Arginine and tyrosine make an awkward surface to bind, because each combines a polar tip with a greasy stretch that can be buried. Both lined this site on a Spo0A C-terminal domain-containing protein from a Clostridiaceae bacterium, and a 66-residue minibinder had to accommodate them.

The target sequence: MMQIYPEVLIRSILGPGRGNTRPFAYAVYITAERLFAQHMTIDELLFTKDIYCAVAKRLGGHPDSITRQIERVAGRCREKLCKEGLSRRYLGRAGGGSCSPHMLIICFAVYAYLGTPFYEALSLYPELFAGRPPRGAHVAAAPRLCASGPKGESPAP

The starting binder: PLTEEQKFFLNSDFLEEYDKVYLAFIKTGDKEKYDESVQAIKEEILKYDPEILRRFSELVDLFESQ

This is the structural model for those sequences.
């Protein structure tokens, strides 16, 4: 049971009347279902093979088109979080401008399900994220991996 | 009782309806019609689930405070 509906979360950030947010919102919903109902770890999530295809199947449309729509809206959310200084409120730390679309979807799924921003949830509920860290990220043990780029800009690794 | 997926889509549908009401208000400035339309959406939501209504109302309150 989610604490916050994904469309409510997304519209809290983007504002009303912003167009087709449903594919991205449903990707957030599916991600939360995988993490919290199916108990997958972050590292086990398969965005292209599973999550985006599930969205395309449920909503209709070609997976490639759905992927572009989802990642476009994710990008708009990331830009808004950065521009308006909302990264601490919704992600749990500053510098959200460097989040990948996949990481942003994870952050939104955790926020929607727990009511707690992802980086705070890592501290409060370490057992939810312990034992199987994301591949190459070690999010629970090395928060700096999730901020591998400097804020708002750098594609540098 | 509604499944979690049904709640997701109902909430999404009502927010899309709100978008139409919001955009009409931006075009016309008719606050009375906006208020009437929002109340009509809330009354319809209530037929399904009070939690959906609560979340919808909180979001609308946020938009109106800006």
């Amino acid at each position: 049971m989610m604490q916050i509906y994904p469309e409510v979360l997304i519209r809290s950030i983007l504002g009303p009347g912003r167009g087709n947010t449903r594919p991205f919102a449903y990707a957030v919903y599916i991600t939360a279902e995988r993490l919290f109902a199916q108990h997958m770890t972050i590292d086990e999530l398969l965005f292209t093979k599973d999550i985006y295809c599930a969205v395309a199947k449920r909503l209709g449309g070609h997976p490639d088109s759905i992927t572009r729509q989802i990642e476009r809206v994710a990008g708009r959310c990331r830009e808004k979080l950065c521009k308006e200084g909302l990264s601490r409120r919704y992600l749990g730390r500053a510098g959200g401008g460097s989040c990948s679309p996949h990481m942003l979807i994870i952050c939104f799924a955790v926020y929607a399900y727990l009511g707690t921003p992802f980086y705070e949830a890592l501290s409060l509920y370490p057992e939810l994220f312990a034992g199987r860290p994301p591949r190459g990220a070690h999010v629970a043990a090395a928060p700096r991996l999730c901020a591998s780029g400097p804020k708002g800009e750098s594609p540098a690794p | 009782p509604l499944t979690e997926e049904q709640k997701f889509f109902l909430n999404s549908d009502f927010l899309e309806e709100y978008d139409k009401v919001y955009l009409a208000f931006i075009k016309t400035g008719d606050k009375e019609k906006y208020d009437e339309s929002v109340q009509a959406i809330k009354e319809e939501i209530l037929k399904y689930d009070p939690e959906i209504l609560r979340r919808f109302s909180e979001l609308v309150d946020l938009f109106e405070s800006q």

Every structure and outcome here came from computer prediction, not from the lab. Each mutant was made from the best design so far, the template, and compared with it.

The first mutant changed phenylalanine 9 to tyrosine and leucine 23 to isoleucine, both in the binder's first helix. Phe9 had rested against the target's Tyr26, Arg58 and Leu59, while Leu23 grazed its Gly17. Relative to the template, predicted binding was far worse. No reliable pose emerged, leaving the cause unclear.

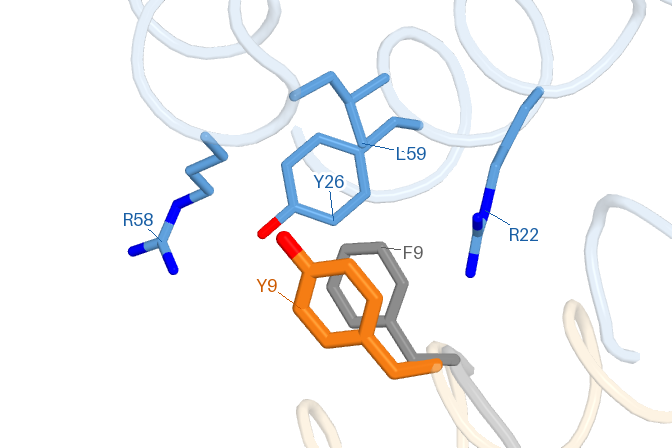
Phenylalanine 9 to tyrosine near the target's Tyr26, Arg58 and Leu59, with the old side chain gray, the new one orange and target residues blue. The close-ups each come from a single predicted structure, whose polar contacts are dashed; the text counts only contacts that most of the models share.

Next came tyrosine 18 to lysine, at a first-helix position that only brushed the target's Pro16. The computed effect was strongly unfavorable, with no dependable pose. So light a contact hardly explained this, though the ring may have supported the binder's own fold.

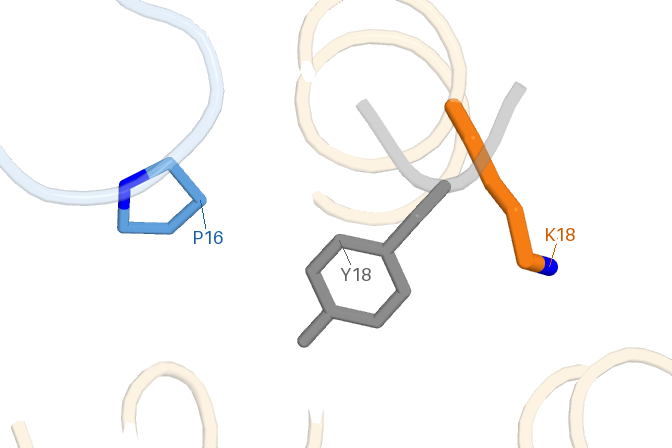
Tyrosine 18 to lysine, laid onto the template's pose beside the target's Pro16.

Phenylalanine 9 to valine was paired with serine 12 to asparagine. Ser12 had hydrogen-bonded to the target's Glu7 and Arg22. The complex was expected to form about as readily, and the template stayed. Val9 made only glancing contacts and Asn12 packed without those bonds, but a new bond from the binder's Asn11 to the target's Glu7 may have compensated.

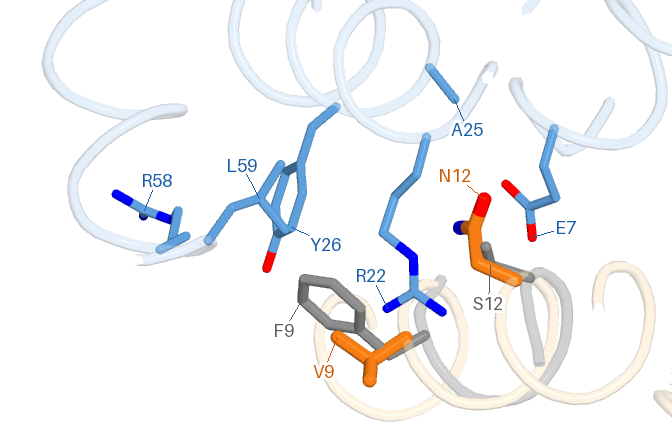
Serine 12 to asparagine and phenylalanine 9 to valine, with the target's Glu7, Arg22 and Tyr26.

Another mutant changed glutamate 4 to lysine and glutamate 5 to arginine. Glu4 had touched the target's Met1, while Glu5 hydrogen-bonded to its Tyr26 and Tyr29 and formed a salt bridge with Arg58. This binder was predicted to engage far less tightly and had no convincing pose. Repulsion from the target's Arg58 was plausible, though the two charge reversals were not separated.

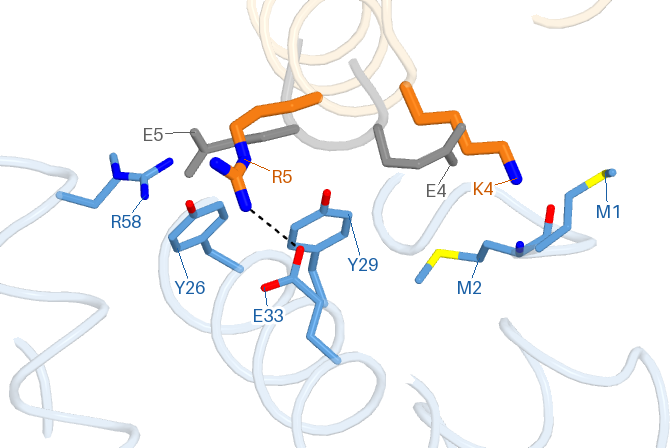
Glutamate 5 to arginine and glutamate 4 to lysine, near the target's Met1, Tyr26, Tyr29 and Arg58.

Serine 12 to glutamine, alone, revisited the link to the target's Glu7 and Arg22. Modelled binding was worse than the template's. Gln12 touched both but hydrogen-bonded to neither. Asparagine had also lost those bonds, so glutamine's extra length, or the lack of compensating changes, may have mattered.

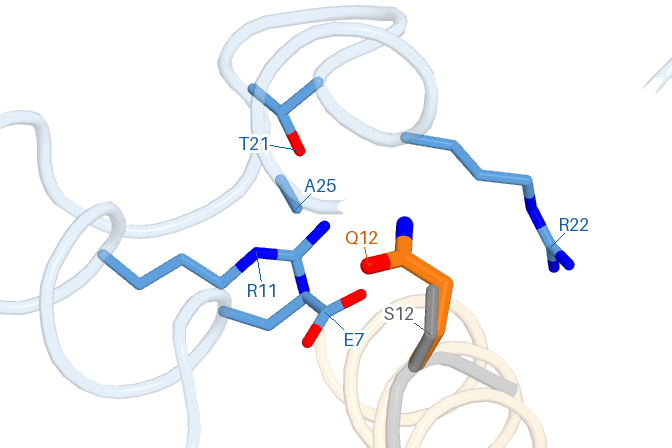
Serine 12 to glutamine, with the target's Glu7 and Arg22.

Phenylalanine 9 to glutamine then came with asparagine 11 to phenylalanine and aspartate 19 to serine. Asn11 had packed against the target's Tyr5, and Asp19 had bound its Arg11 and the Gly17 backbone. The predicted effect was roughly neutral, so none was kept. Gln9 hydrogen-bonded to the target's Tyr26 and Phe11 spread across its Tyr5, Glu7 and Val8, perhaps offsetting the bonds lost at Ser19.

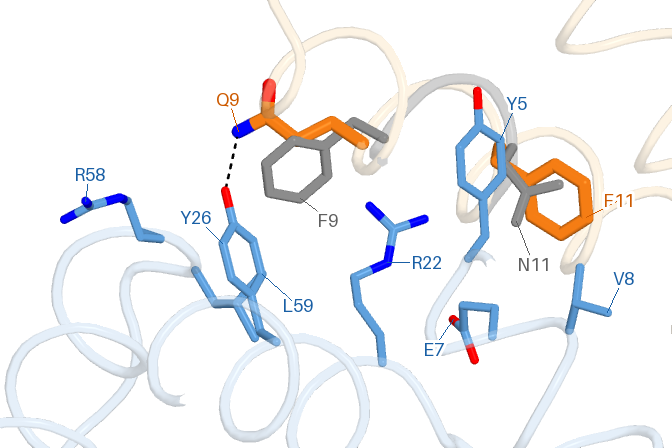
Phenylalanine 9 to glutamine and asparagine 11 to phenylalanine, with the target's Tyr5, Val8 and Tyr26.

Further along the first helix came glutamate 16 to aspartate, tyrosine 22 to tryptophan and leucine 23 to histidine. Glu16 had paired with the target's Arg22, Tyr22 had lain on its Pro16, and Leu23 had skimmed Gly17. The complex was predicted to form more readily, and this became the template. Asp16 bridged the target's Arg11 and Arg22, Trp22 still covered its Pro16, and His23 hydrogen-bonded to the Gly17 backbone. The added polar links probably helped, but no single mutation could claim the gain.

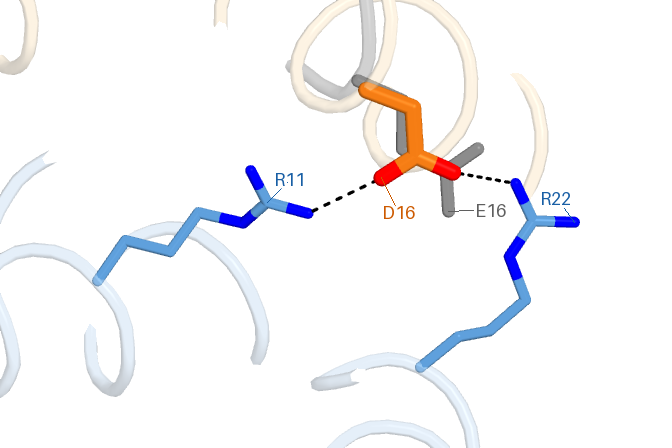
Glutamate 16 to aspartate, with the target's Arg11 and Arg22.

The following mutant combined glutamate 5 to arginine, phenylalanine 8 to leucine and tyrosine 18 to phenylalanine. Glu5 had paired with the target's Arg58, Tyr18 had brushed its Pro16, and Phe8 had nestled among Pro6, Ala25, Tyr26 and Tyr29. Predicted engagement was much weaker. Without a trustworthy pose, the reversed charge and the missing Phe8 ring were both suspects.

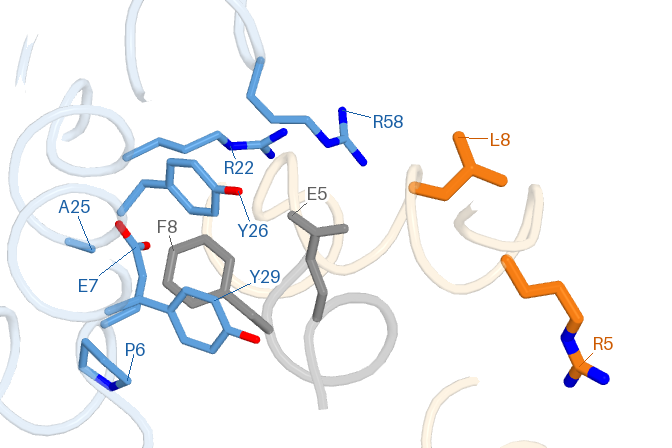
Phenylalanine 8 to leucine and glutamate 5 to arginine, laid onto the template's pose near the target's Tyr26, Tyr29 and Arg58.

Phenylalanine 8 to arginine and phenylalanine 9 to serine replaced both rings beside the target's Tyr26. They came with glutamate 51 to threonine, at a third-helix position that grazed its Tyr5. Computed binding was far worse. Arg8 reached the target's Tyr5 and Tyr29 instead of filling the pocket, Ser9 and Thr51 contributed little contact, and Glu5 lost its hydrogen bonds. This end of the interface had probably loosened.

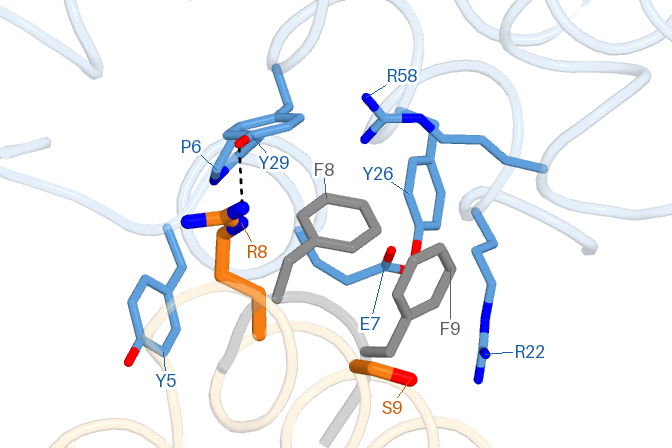
Phenylalanine 8 to arginine and phenylalanine 9 to serine, with the target's Tyr5, Tyr26 and Tyr29.

Phenylalanine 9 to leucine was then paired with phenylalanine 63 to leucine. Phe63, in the third helix, had covered the target's Arg11, Gly15 and Pro16. The modelled effect was strongly unfavorable. Leu9 retained only faint contacts, Leu63 missed the target's Arg11, and His23 lost its hydrogen bond. Thinner packing at two separate places may have added up.

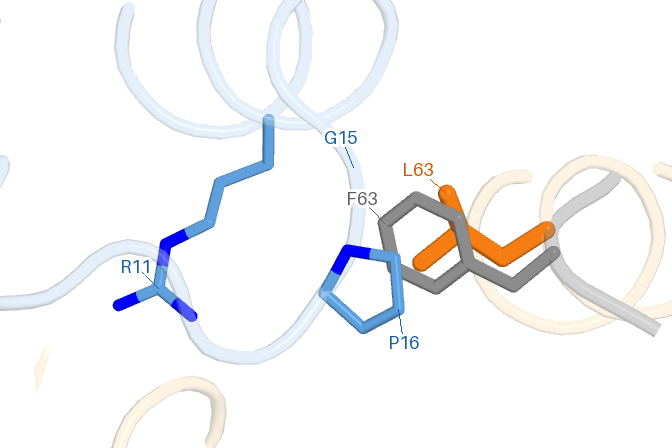
Phenylalanine 63 to leucine, with the target's Arg11, Gly15 and Pro16.

Isoleucine 52 to valine trimmed a third-helix side chain lying against the target's Tyr5. The complex was expected to form more readily, and the mutation was kept. Val52 held that contact, while the neighboring Glu51 now packed against and hydrogen-bonded to the same tyrosine. Removing one carbon may have let the helix settle closer.

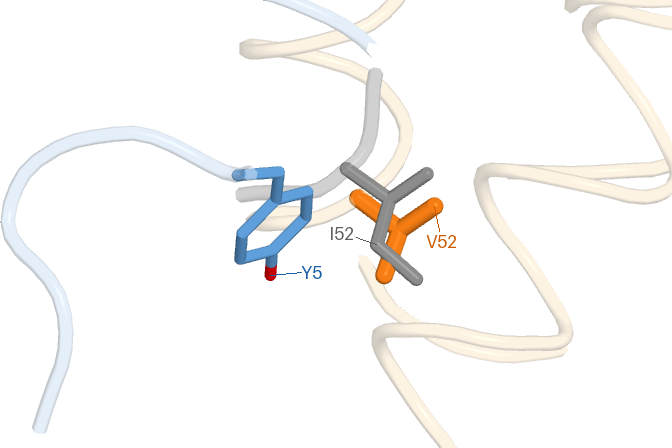
Isoleucine 52 to valine beside the target's Tyr5.

Phenylalanine 8 to alanine and asparagine 11 to glutamine altered the residues in the target's Tyr26 pocket and against its Tyr5, respectively. This binder was predicted to hold far less tightly, and no credible pose was found. Emptying the pocket seemed the likelier cause, since position 11 had tolerated a larger residue before.

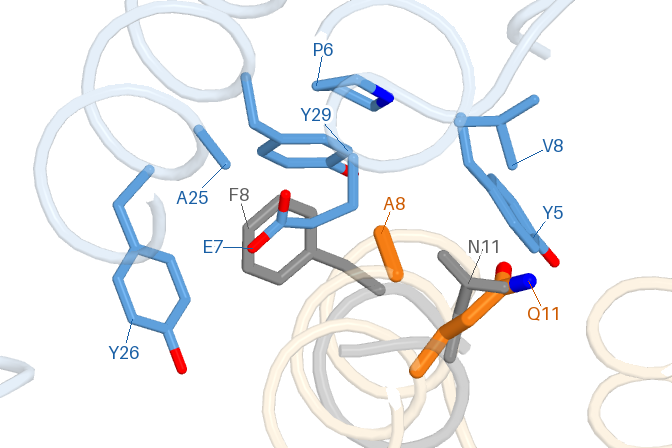
Phenylalanine 8 to alanine and asparagine 11 to glutamine, with the target's Tyr5, Pro6, Tyr26 and Tyr29.

Phenylalanine 8 to methionine probed the same pocket, alongside aspartate 19 to glutamate at the link to the target's Arg11 and Gly17. Predicted binding was much worse. Glu19 preserved those bonds, but Met8 lost the target's Glu7, Ala25 and Tyr26, suggesting that a flexible chain substituted poorly for a flat ring.

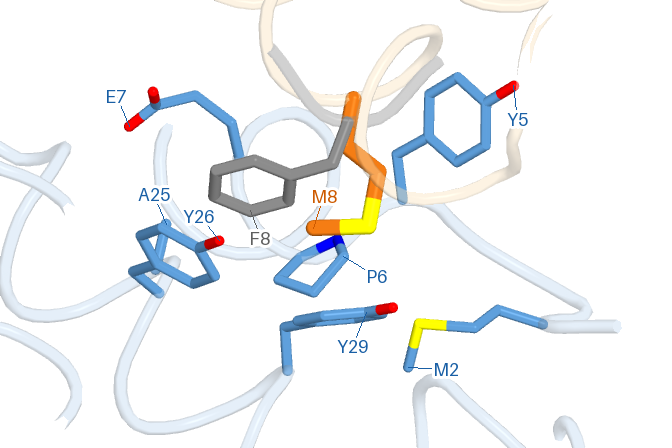
Phenylalanine 8 to methionine, with the target's Pro6, Ala25, Tyr26 and Tyr29.

Phenylalanine 63 to leucine returned alone, replacing the ring over the target's Arg11, Gly15 and Pro16. The computed effect was unfavorable. Leu63 again missed that arginine, which suggested that the ring's reach mattered and explained part of the earlier double mutant's loss.

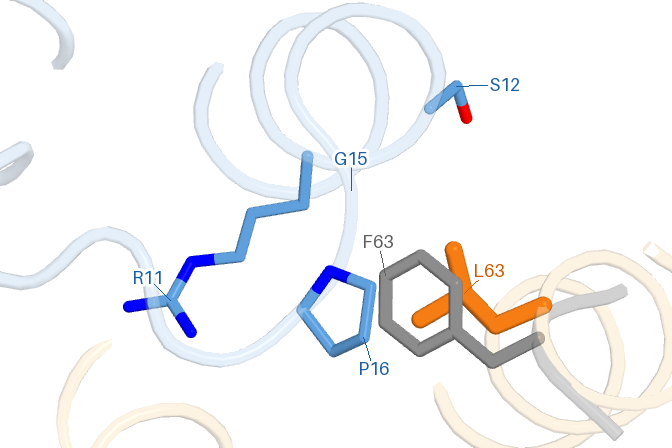
Phenylalanine 63 to leucine beside the target's Arg11, Gly15 and Pro16.

Leucine 59 to lysine changed a third-helix residue packed against the target's Val8, Arg11 and Ser12. The complex was predicted to form far less readily. Lys59 only skimmed that valine, and the binder's Glu51 and Leu62 lost contacts too. A positive charge probably sat badly on a greasy patch beside an arginine.

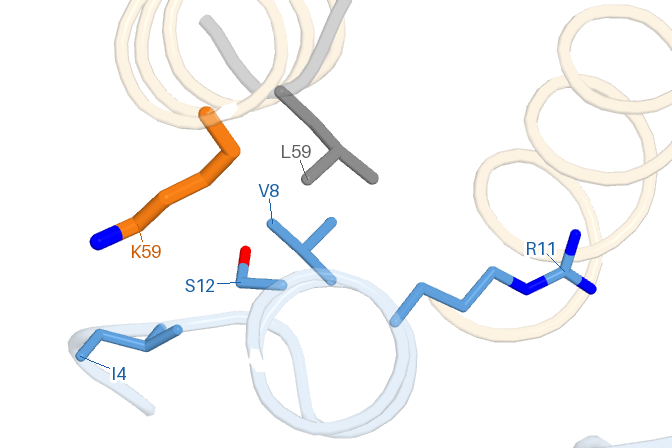
Leucine 59 to lysine, with the target's Val8, Arg11 and Ser12.

Asparagine 11 to isoleucine came with arginine 55 to glutamine. Both old residues had touched the target's Tyr5, and Arg55, in the third helix, had hydrogen-bonded to its Gln3 backbone. This binder was predicted to engage more tightly, and both mutations were kept. Ile11 added contact with the target's Val8, while Gln55 bonded to the backbone of its Gln3 and Tyr5 and packed against Ile4. Either could have helped, despite Glu51 losing its hydrogen bond.

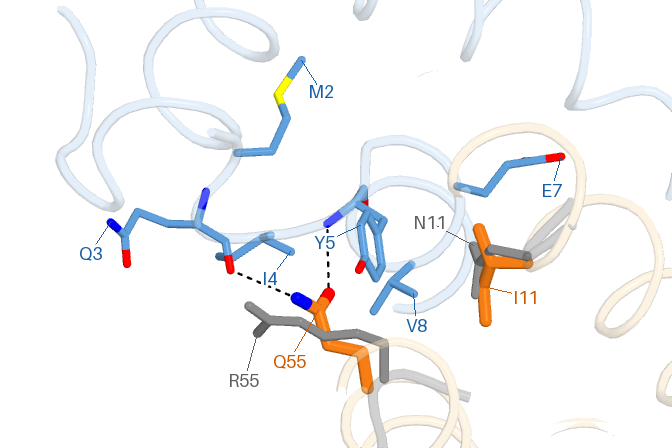
Arginine 55 to glutamine and asparagine 11 to isoleucine, with the target's Gln3, Ile4, Tyr5 and Val8.

That mutant was the best overall, carrying Ile11, Asp16, Trp22, His23, Val52 and Gln55. Its interface was confidently modelled, and its predicted binding was far better than the starting design's.

Its sequence: PLTEEQKFFLISDFLDEYDKVWHAFIKTGDKEKYDESVQAIKEEILKYDPEVLRQFSELVDLFESQ

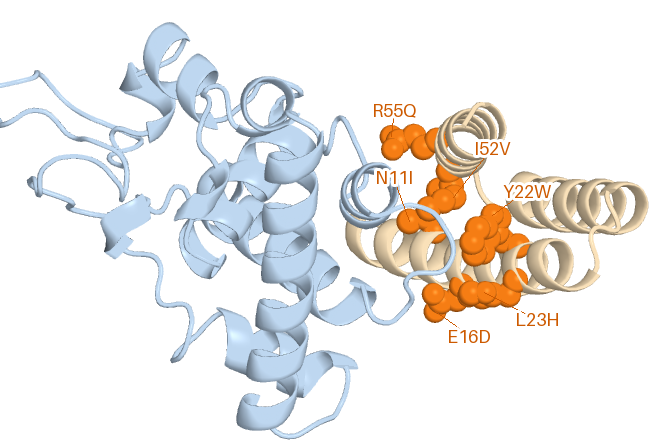
The final complex, with the target pale blue, the binder pale orange and side chains that differ from the start as orange spheres.

For this target, the predictions favored a binder with hydrophobic anchors: Phe8 among the target's Pro6, Ala25, Tyr26 and Tyr29, Leu59 on its Val8, and Phe63 across its Arg11 and Pro16. Phe8 was never changed alone, but every mutant lacking it fared far worse, whereas position 9 sometimes tolerated smaller residues.

Around those anchors, the preferred design set acids at 5, 13, 16 and 19 against the target's arginines, with a small, hydrogen-bonding Ser12. Its Ile11 and compact Val52 flanked the target's Tyr5, Trp22 covered its Pro16, and His23 and Gln55 bonded to exposed target backbone. The predictions argued against shrinking the anchors, lengthening Ser12 to glutamine, or placing positive charge at 18, 59 and probably 5.